Scientist: One loop histidine stands out on glycerol-3-phosphate cytidylyltransferase, the bacterial enzyme that makes CDP-glycerol. What does our 69-residue minibinder do around it? Here are the two sequences.

Target: MKKYKVGYTAGGFDLFHVGHLNLLERCKQMCDYLIVGVCDDDYVKNIKHKEPVFKEDERVRILNALKCVDRAELVNFEITDDKMFALKKFHFDVLFSGDDWKGSERYNKTEADFSKVGVSIEYLPYTKGISSTDIKKKI

Starting binder: MSLIERFAEALEAYLRNVRSPEAQEAYDEAFDDVLAYVESVSDEAEKERIYAQVREARKRVQARLEREQ

Co-folded model of the target and the binder:
């Protein structure tokens, strides 16, 4: 058994690229079963303030084709915004998050809530030098 | 069976078969029951005792699963 049995991470995963894949593979190295929440189109548009290039069902379909992803599902604002709702929906042992959120008040609260029930947060770095902006420059 | 014993049993069944809809549902119910109990309690010491039992049950289940690999 890897460090965790069930892991969870969430993101938009639009314009899927090797940076996304590196992150998901790092997650899968630490858990036996990886669940990925794919932010729906409304969240991307209204909270991240971006027009998605690929529709939400296309983004989910791409993730479900990856060997490192055991299950990918759409998640709405409520599941994305409140990690306790994600925990109750997906029953994970670990939440994987980008390391730019480490130490924030929001994630300190999430760490406190999760620690009460024995659930961990792992902070992972993003791959540098690849982004949707970089991809758009080349097409 | 006590609240924590139901949680531990359901958690172990779920972690042994994460794709089972039946195991997922049983664990969801057992976990919800624990959280509902904690929410109904006003005594912070009692909440902490329940949380500690949940953490210990999770550790024991995970250790048991690791020994079987």
């Amino acid at each position: 058994m890897k460090k965790y049995k069930v892991g969870y991470t969430a993101g938009g995963f639009d314009l899927f690229h090797v940076g996304h894949l590196n992150l998901l593979e790092r997650c899968k190295q630490m858990c036996d079963y990886l669940i990925v929440g794919v932010c729906d189109d409304d969240y991307v548009k209204n909270i991240k303030h971006k027009e998605p290039v690929f529709k939400e069902d296309e983004r989910v379909r791409i993730l479900n084709a990856l060997k490192c992803v055991d299950r990918a599902e759409l998640v709405n604002f409520e599941i994305t915004d409140d990690k306790m709702f994600a925990l109750k929906k997906f029953h994970f042992d670990v939440l994987f998050s980008g390391d730019d959120w480490k130490g924030s008040e929001r994630y300190n609260k999430t760490e406190a809530d999760f620690s009460k029930v024995g659930v961990s947060i792992e902070y992972l770095p993003y791959t540098k030098g690849i982004s949707s902006t970089d991809i758009k420059k080349k097409i | 069976m006590s609240l924590i014993e139901r949680f531990a049993e359901a958690l172990e069944a779920y972690l042994r078969n994460v794709r089972s809809p039946e195991a997922q549902e049983a664990y969801d119910e057992a976990f919800d029951d624990v959280l509902a109990y904690v929410e109904s309690v006003s005594d912070e010491a009692e909440k902490e005792r329940i949380y500690a039992q949940v953490r210990e049950a999770r550790k024991r289940v995970q250790a048991r699963l690791e020994r079987e690999q």

Colleague: That histidine is the target's His91. In the model, three binder residues pack on it: Tyr14 in helix 1, and Tyr27 and Asp28 in helix 2. Tyr14 also hydrogen-bonds to its backbone. Elsewhere, Phe31 in helix 2 packs on the target's Leu87 and Val117, while Arg58 in helix 3 forms a salt bridge with the target's Asp93. All of this is computed: the structures are models, and the effects on binding are estimates that no experiment has tested.

Scientist: Take Y27H + R58Y first. Tyr27 packs on the target's His91. Arg58 pairs with Asp93, hydrogen-bonds to the backbone of Val117 and packs on Gly118. What happens when both change?

Colleague: The variant is predicted to be strongly damaging, so the starting design remains the best design so far. The model can't place the new side chains reliably. Tyrosine has no positive charge to offer Asp93, which may contribute, but the two mutations can't be separated here.

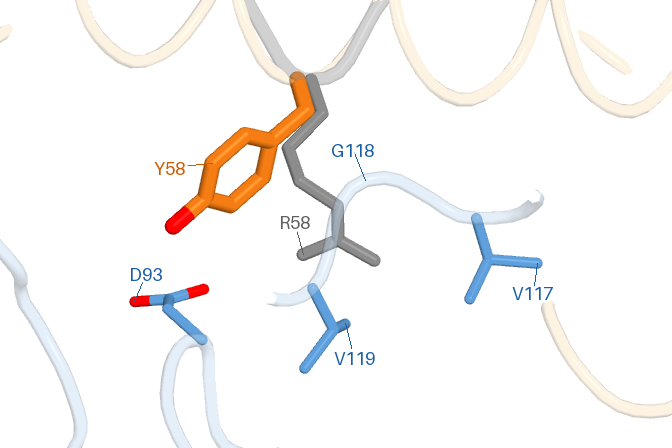
Close-up of R58Y laid onto the earlier design's pose, with the old side chain gray, the new one orange, and the target's Asp93, Val117, Gly118 and Val119 blue. Here and below, any dashes link polar atoms that lie close in one sampled model; only those that persist from model to model count as bonds in the text.

Scientist: Now L15S alone. Leu15, in helix 1, packs on the target's Lys5. Can a small polar residue do that job?

Colleague: L15S is predicted to be strongly damaging, and it isn't kept. No reliable interface emerges, so there are no new contacts to read. Serine is much shorter than leucine and probably covers less of Lys5.

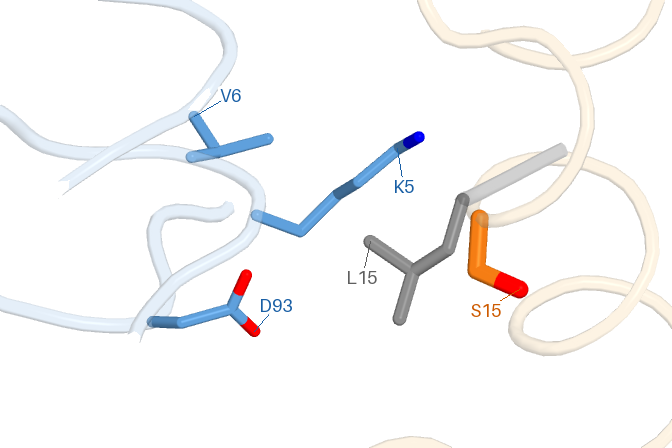
Close-up of L15S, with the target's Lys5, Val6 and Asp93.

Scientist: And F31M? Phe31 packs on the target's Leu87 and Val117. Methionine is also nonpolar, but it has no ring.

Colleague: Again the prediction is strongly damaging, and phenylalanine stays. Met31 only grazes Val117 and no longer packs on Leu87. Further away, Tyr14 loses its hydrogen bond to the His91 backbone, and Val18 stops packing on Lys5. The likely reason is that a slim, flexible chain fills this nonpolar patch less well than an aromatic ring.

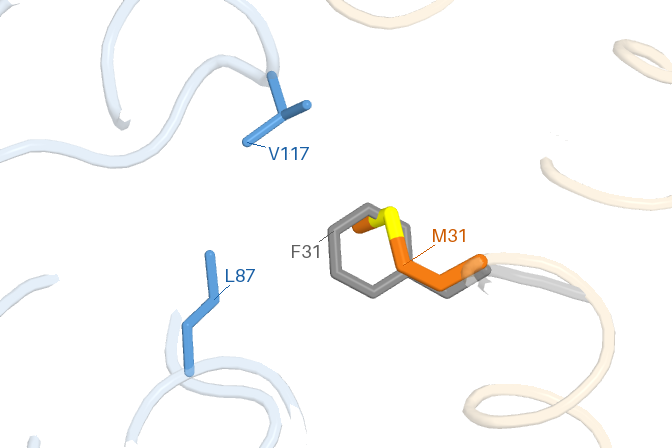
Close-up of F31M, with the target's Leu87 and Val117.

Scientist: Y14F removes a single hydroxyl. Tyr14 packs on the target's Val6 and His91 and hydrogen-bonds to the His91 backbone. Is the ring enough by itself?

Colleague: Apparently not: Y14F is predicted to be strongly damaging, and Tyr14 is retained. The model no longer settles on a dependable interface. Phenylalanine keeps the ring but can't make the hydroxyl's hydrogen bond, so that polar contact probably matters.

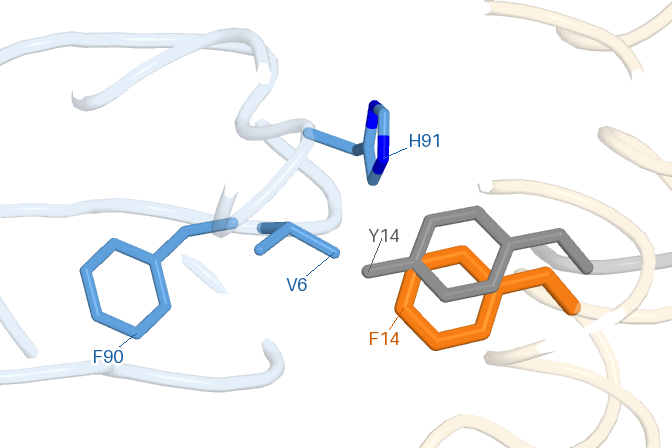
Close-up of Y14F, with the target's Val6, Phe90 and His91.

Scientist: What about Y14R at the same place? Arginine is long and can hydrogen-bond, but it swaps the ring for a positive charge.

Colleague: This variant, too, is predicted to be strongly damaging and is set aside. Its placement is unreliable, so no replacement contacts can be named. Hydrogen-bonding ability without the aromatic ring seems insufficient here.

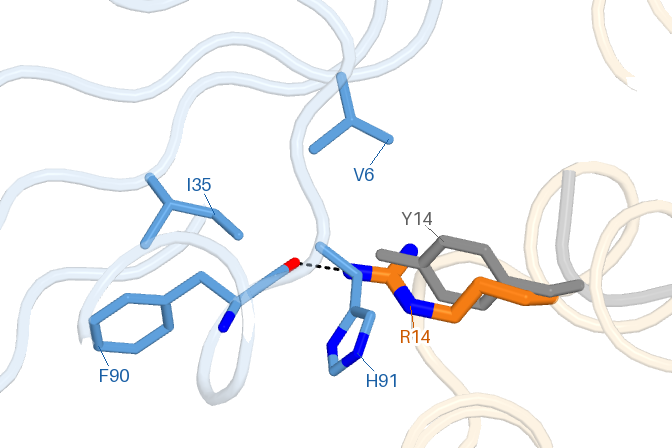
Close-up of Y14R, with the target's Val6, Ile35, Phe90 and His91.

Scientist: Next is Y14G + L35F. The first strips away the Tyr14 side chain and its contacts with Val6 and His91. The second enlarges Leu35, which packs on the target's Lys88 from helix 2.

Colleague: The pair is predicted to be strongly damaging, and the best design so far is unchanged. Neither new residue has a trustworthy position. Glycine has no side chain to replace tyrosine's contacts, a plausible cause given the other Tyr14 variants, but L35F is never isolated.

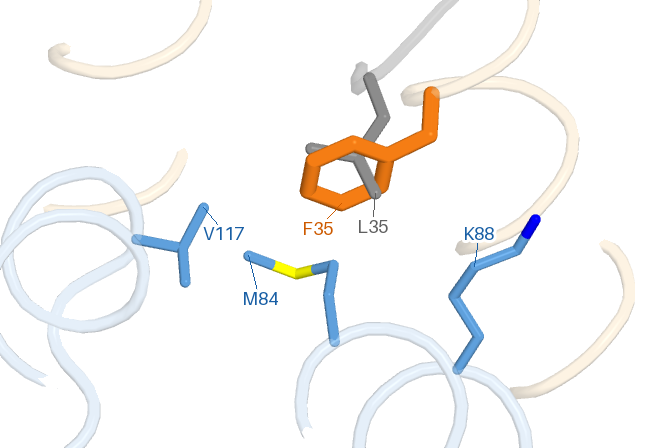
Close-up of L35F, with the target's Met84, Lys88 and Val117.

Scientist: Then L15A + D28E. Leu15 packs on the target's Lys5 and Asp28 on His91. One side chain shrinks, while the other keeps its charge and grows longer.

Colleague: Together they are predicted to be plainly damaging, though less so than the variants above, and neither is carried forward. Ala15 hardly reaches Lys5, and Glu28 moves from His91 to Lys89. There are gains: Gln24 hydrogen-bonds to Arg71 and to the Lys89 backbone, and Asp32 forms a salt bridge with Lys88. But Tyr14 loses its packing on Val6 and its hydrogen bond to the His91 backbone, and Val18 loses Lys5. Those losses may outweigh the gains; the share due to each mutation is unknown.

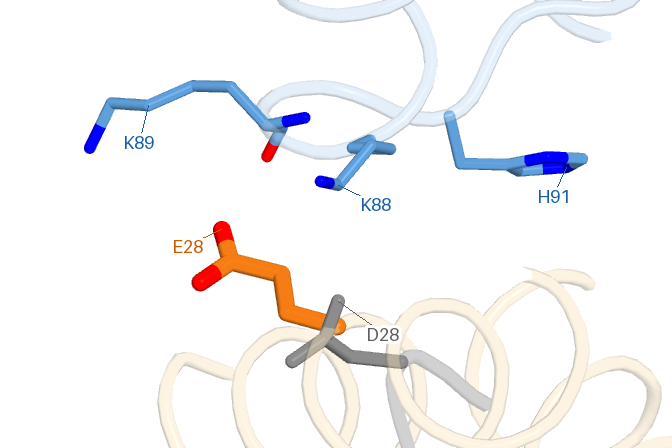
Close-up of D28E, with the target's Lys88, Lys89 and His91.

Scientist: Would L15D do better by putting a negative charge where Leu15 packs on the positively charged Lys5?

Colleague: It is predicted to be strongly damaging, and leucine stays. Asp15 hydrogen-bonds to the target's His91 rather than engaging Lys5, and it sits close to Asp93, where like charges probably repel. Leu11, Gln24 and Tyr27 pick up contacts with His91, Arg71 and the Leu87 backbone, respectively. Meanwhile, Tyr14 loses Val6 and its backbone hydrogen bond, and Val18 loses Lys5.

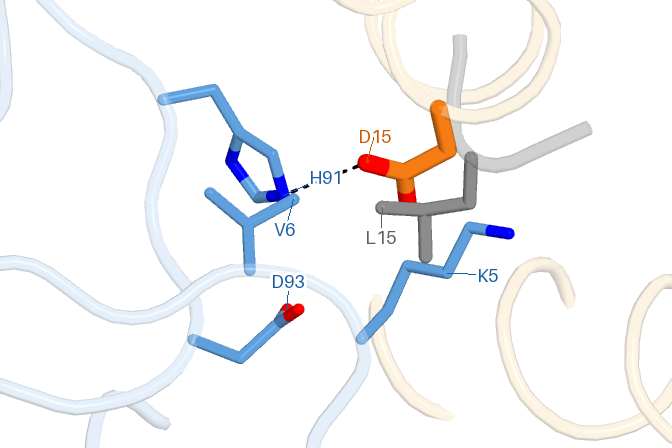
Close-up of L15D, with the target's Lys5, Val6, His91 and Asp93.

Scientist: Let's move to helix 2 with Q24V. Gln24 makes only slight contact with the target's Arg71 and His91. Does a nonpolar residue matter there?

Colleague: Yes, the change is predicted to be strongly damaging and isn't adopted. The binder shifts, leaving Val24 with a faint touch on His91 and none on Arg71. Tyr14 loses Val6, Val18 loses Lys5 and Leu35 loses Lys88. Valine can't offer Arg71 a polar partner, which may be part of the problem.

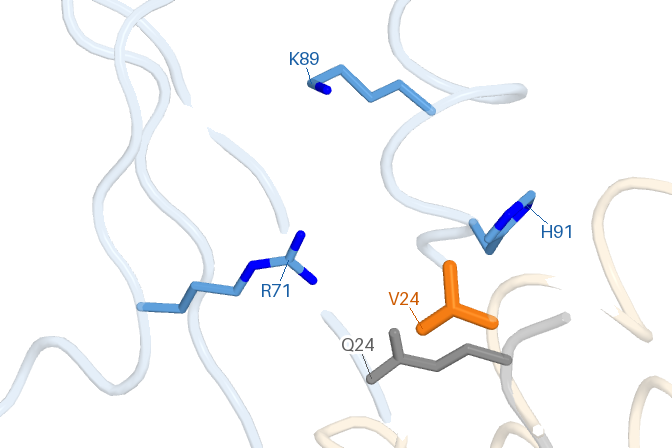
Close-up of Q24V, with the target's Arg71, Lys89 and His91.

Scientist: R58A tests Arg58 by itself. It would remove the salt bridge with the target's Asp93, the hydrogen bond to the Val117 backbone and the packing on Gly118.

Colleague: R58A is predicted to be strongly damaging, so Arg58 stays. The model gives no dependable pose. Alanine has neither the charge nor the length to replace those contacts, which likely explains the result.

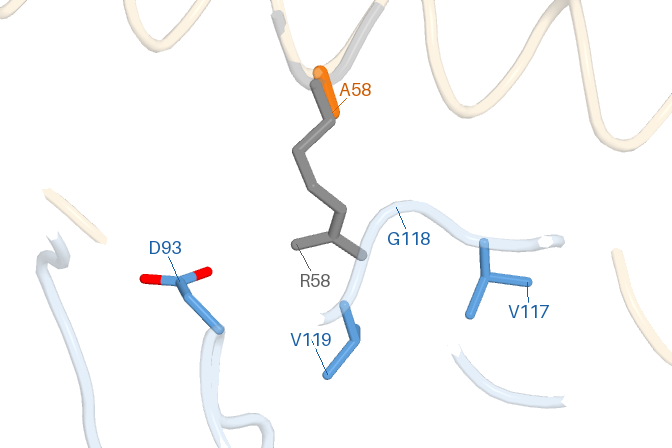
Close-up of R58A laid onto the earlier design's pose, with the target's Asp93, Val117, Gly118 and Val119.

Scientist: How about D28R + V38L? Asp28 packs on the target's His91, whereas Val38, also in helix 2, has no steady contact with the target.

Colleague: The combination is predicted to be strongly damaging, and neither mutation is kept. Both residues lack a reliable placement. Arg28 puts a positive charge near the target's Lys88 and Lys89, so repulsion is possible, but V38L could also contribute.

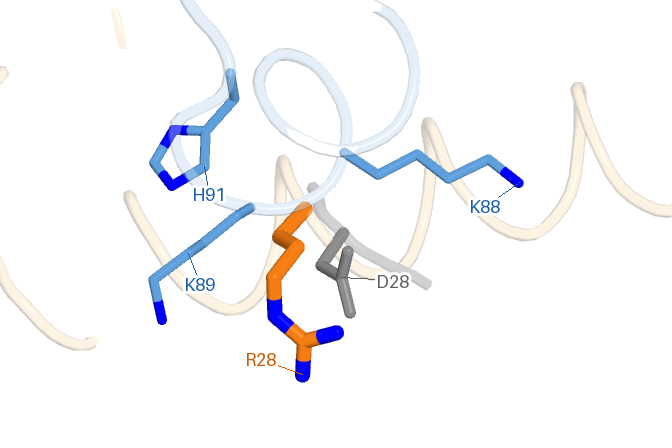
Close-up of D28R, with the target's Lys88, Lys89 and His91.

Scientist: Back to Gln24, with its slight contact with Arg71 and His91. Could the longer, flexible methionine in Q24M fare differently from valine?

Colleague: It is predicted to be plainly damaging, though less severely than valine, and glutamine remains. Met24 does pack on His91, but it gives up the touch on Arg71. More nonpolar contact evidently doesn't compensate, perhaps because a polar group is missing beside that arginine.

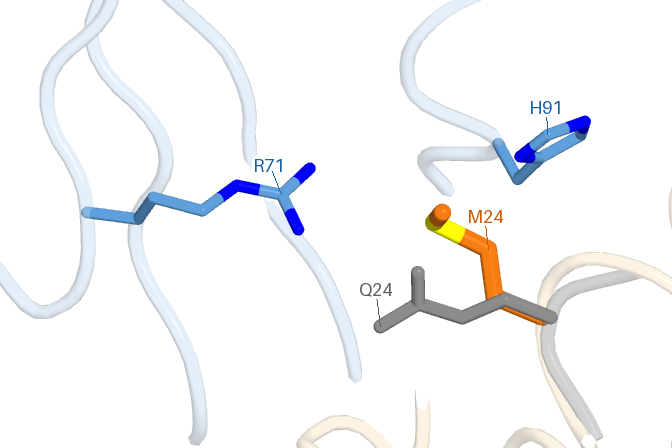
Close-up of Q24M, with the target's Arg71 and His91.

Scientist: L15N + Q69H changes two distant places. Leu15 packs on the target's Lys5. Gln69, at the binder's C-terminus, packs on Met1 and hydrogen-bonds to its backbone.

Colleague: The pair is predicted to be tolerated, with about the same standing as before, but it doesn't replace the best design so far. The pose is a different one: Asn15 lies lightly against the target's Val60, Arg61 and Asn64, and His69 brushes Arg61. The result therefore says little about either mutation at the original site.

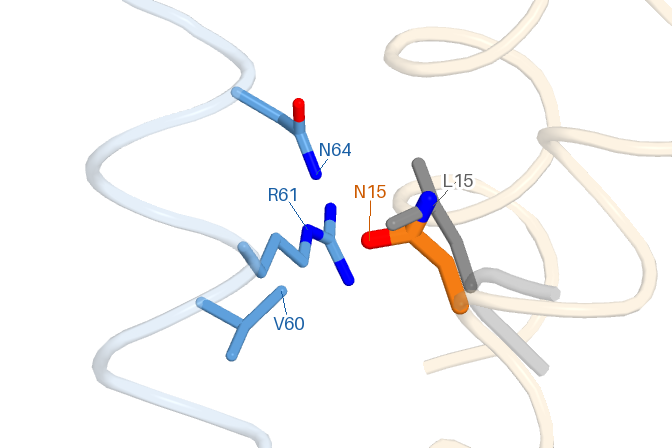
Close-up of L15N, with the old binder laid onto the new pose and the target's Val60, Arg61 and Asn64.

Scientist: Now L15Q + Q24E. The starting residues are Leu15, packed on the target's Lys5, and Gln24, loosely placed by Arg71 and His91.

Colleague: This variant is predicted to be clearly advantageous and becomes the best design so far, so both mutations are carried forward. Gln15 still packs on Lys5, its backbone hydrogen-bonds to Lys5, and its side chain hydrogen-bonds to Asp93. Glu24 forms a salt bridge with Arg71, and it packs on and hydrogen-bonds to His91. Tyr14 loses its hydrogen bond to the His91 backbone. The new polar and charged pairings probably help, but the credit can't be divided.

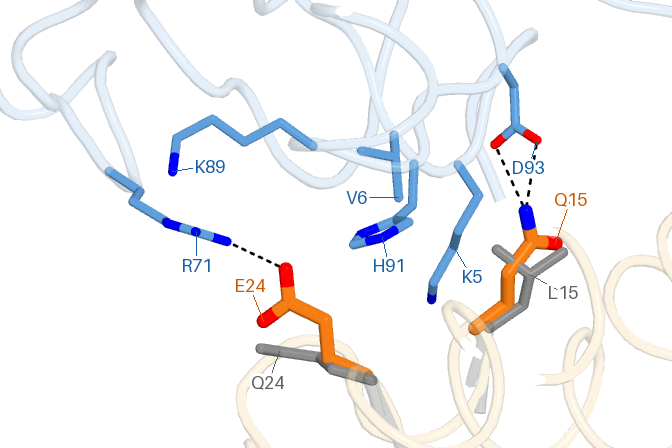
Close-up of L15Q and Q24E, with the target's Lys5, Val6, Arg71, Lys89, His91 and Asp93.

Scientist: From that design, D28N removes a negative charge but little bulk. Asp28 now hydrogen-bonds to the target's His91 as well as packing on it.

Colleague: D28N is predicted to be strongly damaging, and aspartate stays. Yet Asn28 keeps both the hydrogen bond and the packing, so the contacts don't explain the drop. Losing a negative charge near Lys88 and Lys89 is one possible cause.

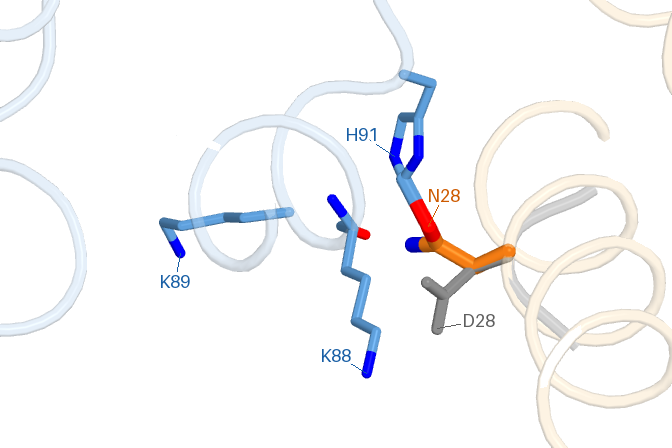
Close-up of D28N, with the target's Lys88, Lys89 and His91.

Scientist: Y27L replaces an aromatic ring that packs on the target's His91 with a smaller, nonpolar side chain. How does that compare?

Colleague: It is predicted to be clearly advantageous; Leu27 is carried forward in the new best design so far. Leu27 still packs on His91, and Phe31 now packs there too. In exchange, Glu24 and Asp28 lose their contacts with His91. A compact nonpolar residue may suit this spot better, leaving His91 accessible to Phe31.

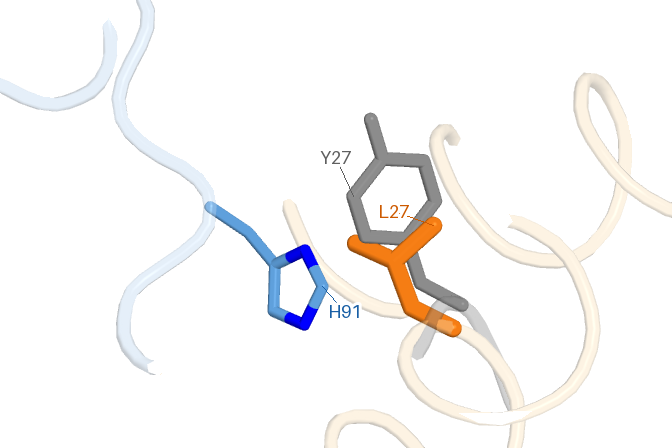
Close-up of Y27L, with the target's His91.

Scientist: V18P is next. Val18 sits in the loop after helix 1 and packs on the target's Tyr33. Can proline take its place?

Colleague: The mutation is predicted to be tolerated, with essentially no change, so valine is kept. Pro18 still packs on Tyr33, which fits the neutral result. Gln62 does lose its hydrogen bond to the Lys3 backbone.

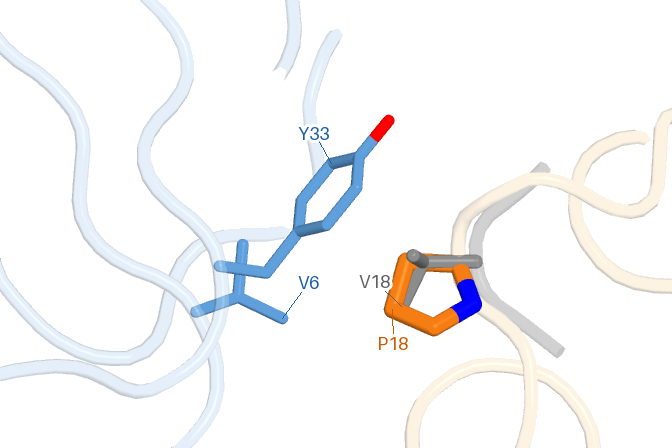
Close-up of V18P, with the target's Val6 and Tyr33.

Scientist: And V18P + V41L? Val18 packs on Tyr33 as before; Val41, in another loop, has no steady contact with the target.

Colleague: This is also predicted to be tolerated, with no real difference, and the best design so far stands. Pro18 keeps Tyr33, Leu41 makes no steady target contact, and Leu65 gains packing on Lys5. That extra contact brings no visible benefit.

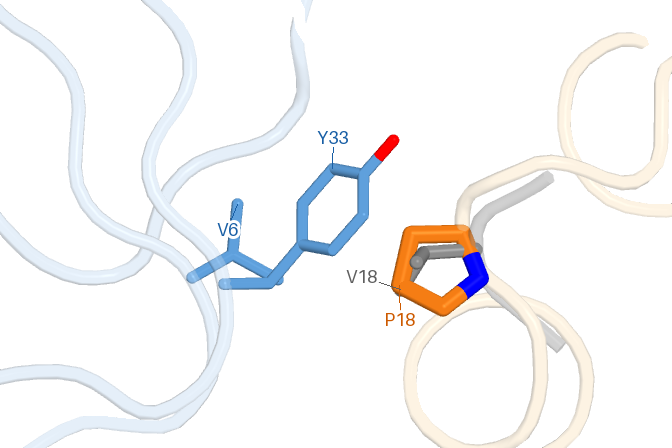
Close-up of V18P in the variant that also carries V41L, with the target's Val6 and Tyr33.

Scientist: So which design comes out on top?

Colleague: The one carrying L15Q + Q24E + Y27L. Against the starting design, it is predicted to be strongly advantageous, with a confidently modeled interface.

Final binder: MSLIERFAEALEAYQRNVRSPEAEEALDEAFDDVLAYVESVSDEAEKERIYAQVREARKRVQARLEREQ

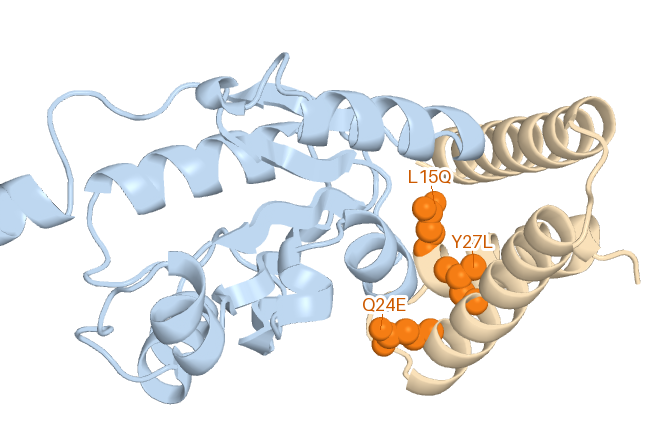
The whole final complex, with the target pale blue, the binder pale orange, and the side chains that differ from the start shown as orange spheres.

Scientist: What, then, does this target want from a binder?

Colleague: Around His91, the predictions favor tyrosine at binder position 14, with both its ring and its hydroxyl, and leucine at 27. Position 31 favors phenylalanine over methionine against the nonpolar patch of Leu87 and Val117. Position 58 wants arginine, whose charge and length serve Asp93 and the Val117 backbone.

Near Arg71, position 24 appears to need a polar side chain: valine and methionine both do worse, while glutamate does well alongside Gln15. Position 15 favors a side chain that reaches Lys5 without placing a negative charge near Asp93. Glutamine meets that need, but only in combination with Glu24. Aspartate is the safest choice at 28, though the contacts don't show why. Position 18 accepts valine or proline against Tyr33.

Tyr51, Val54 and Arg55 also cover Lys116 and Val117 in the model, but no variant tests them. What the predictions advise against is shortening residue 15 to serine, removing the charge at 58, or trading polar groups for grease beside Arg71. Nor is a longer contact list a goal in itself: several variants gain contacts and still fare worse.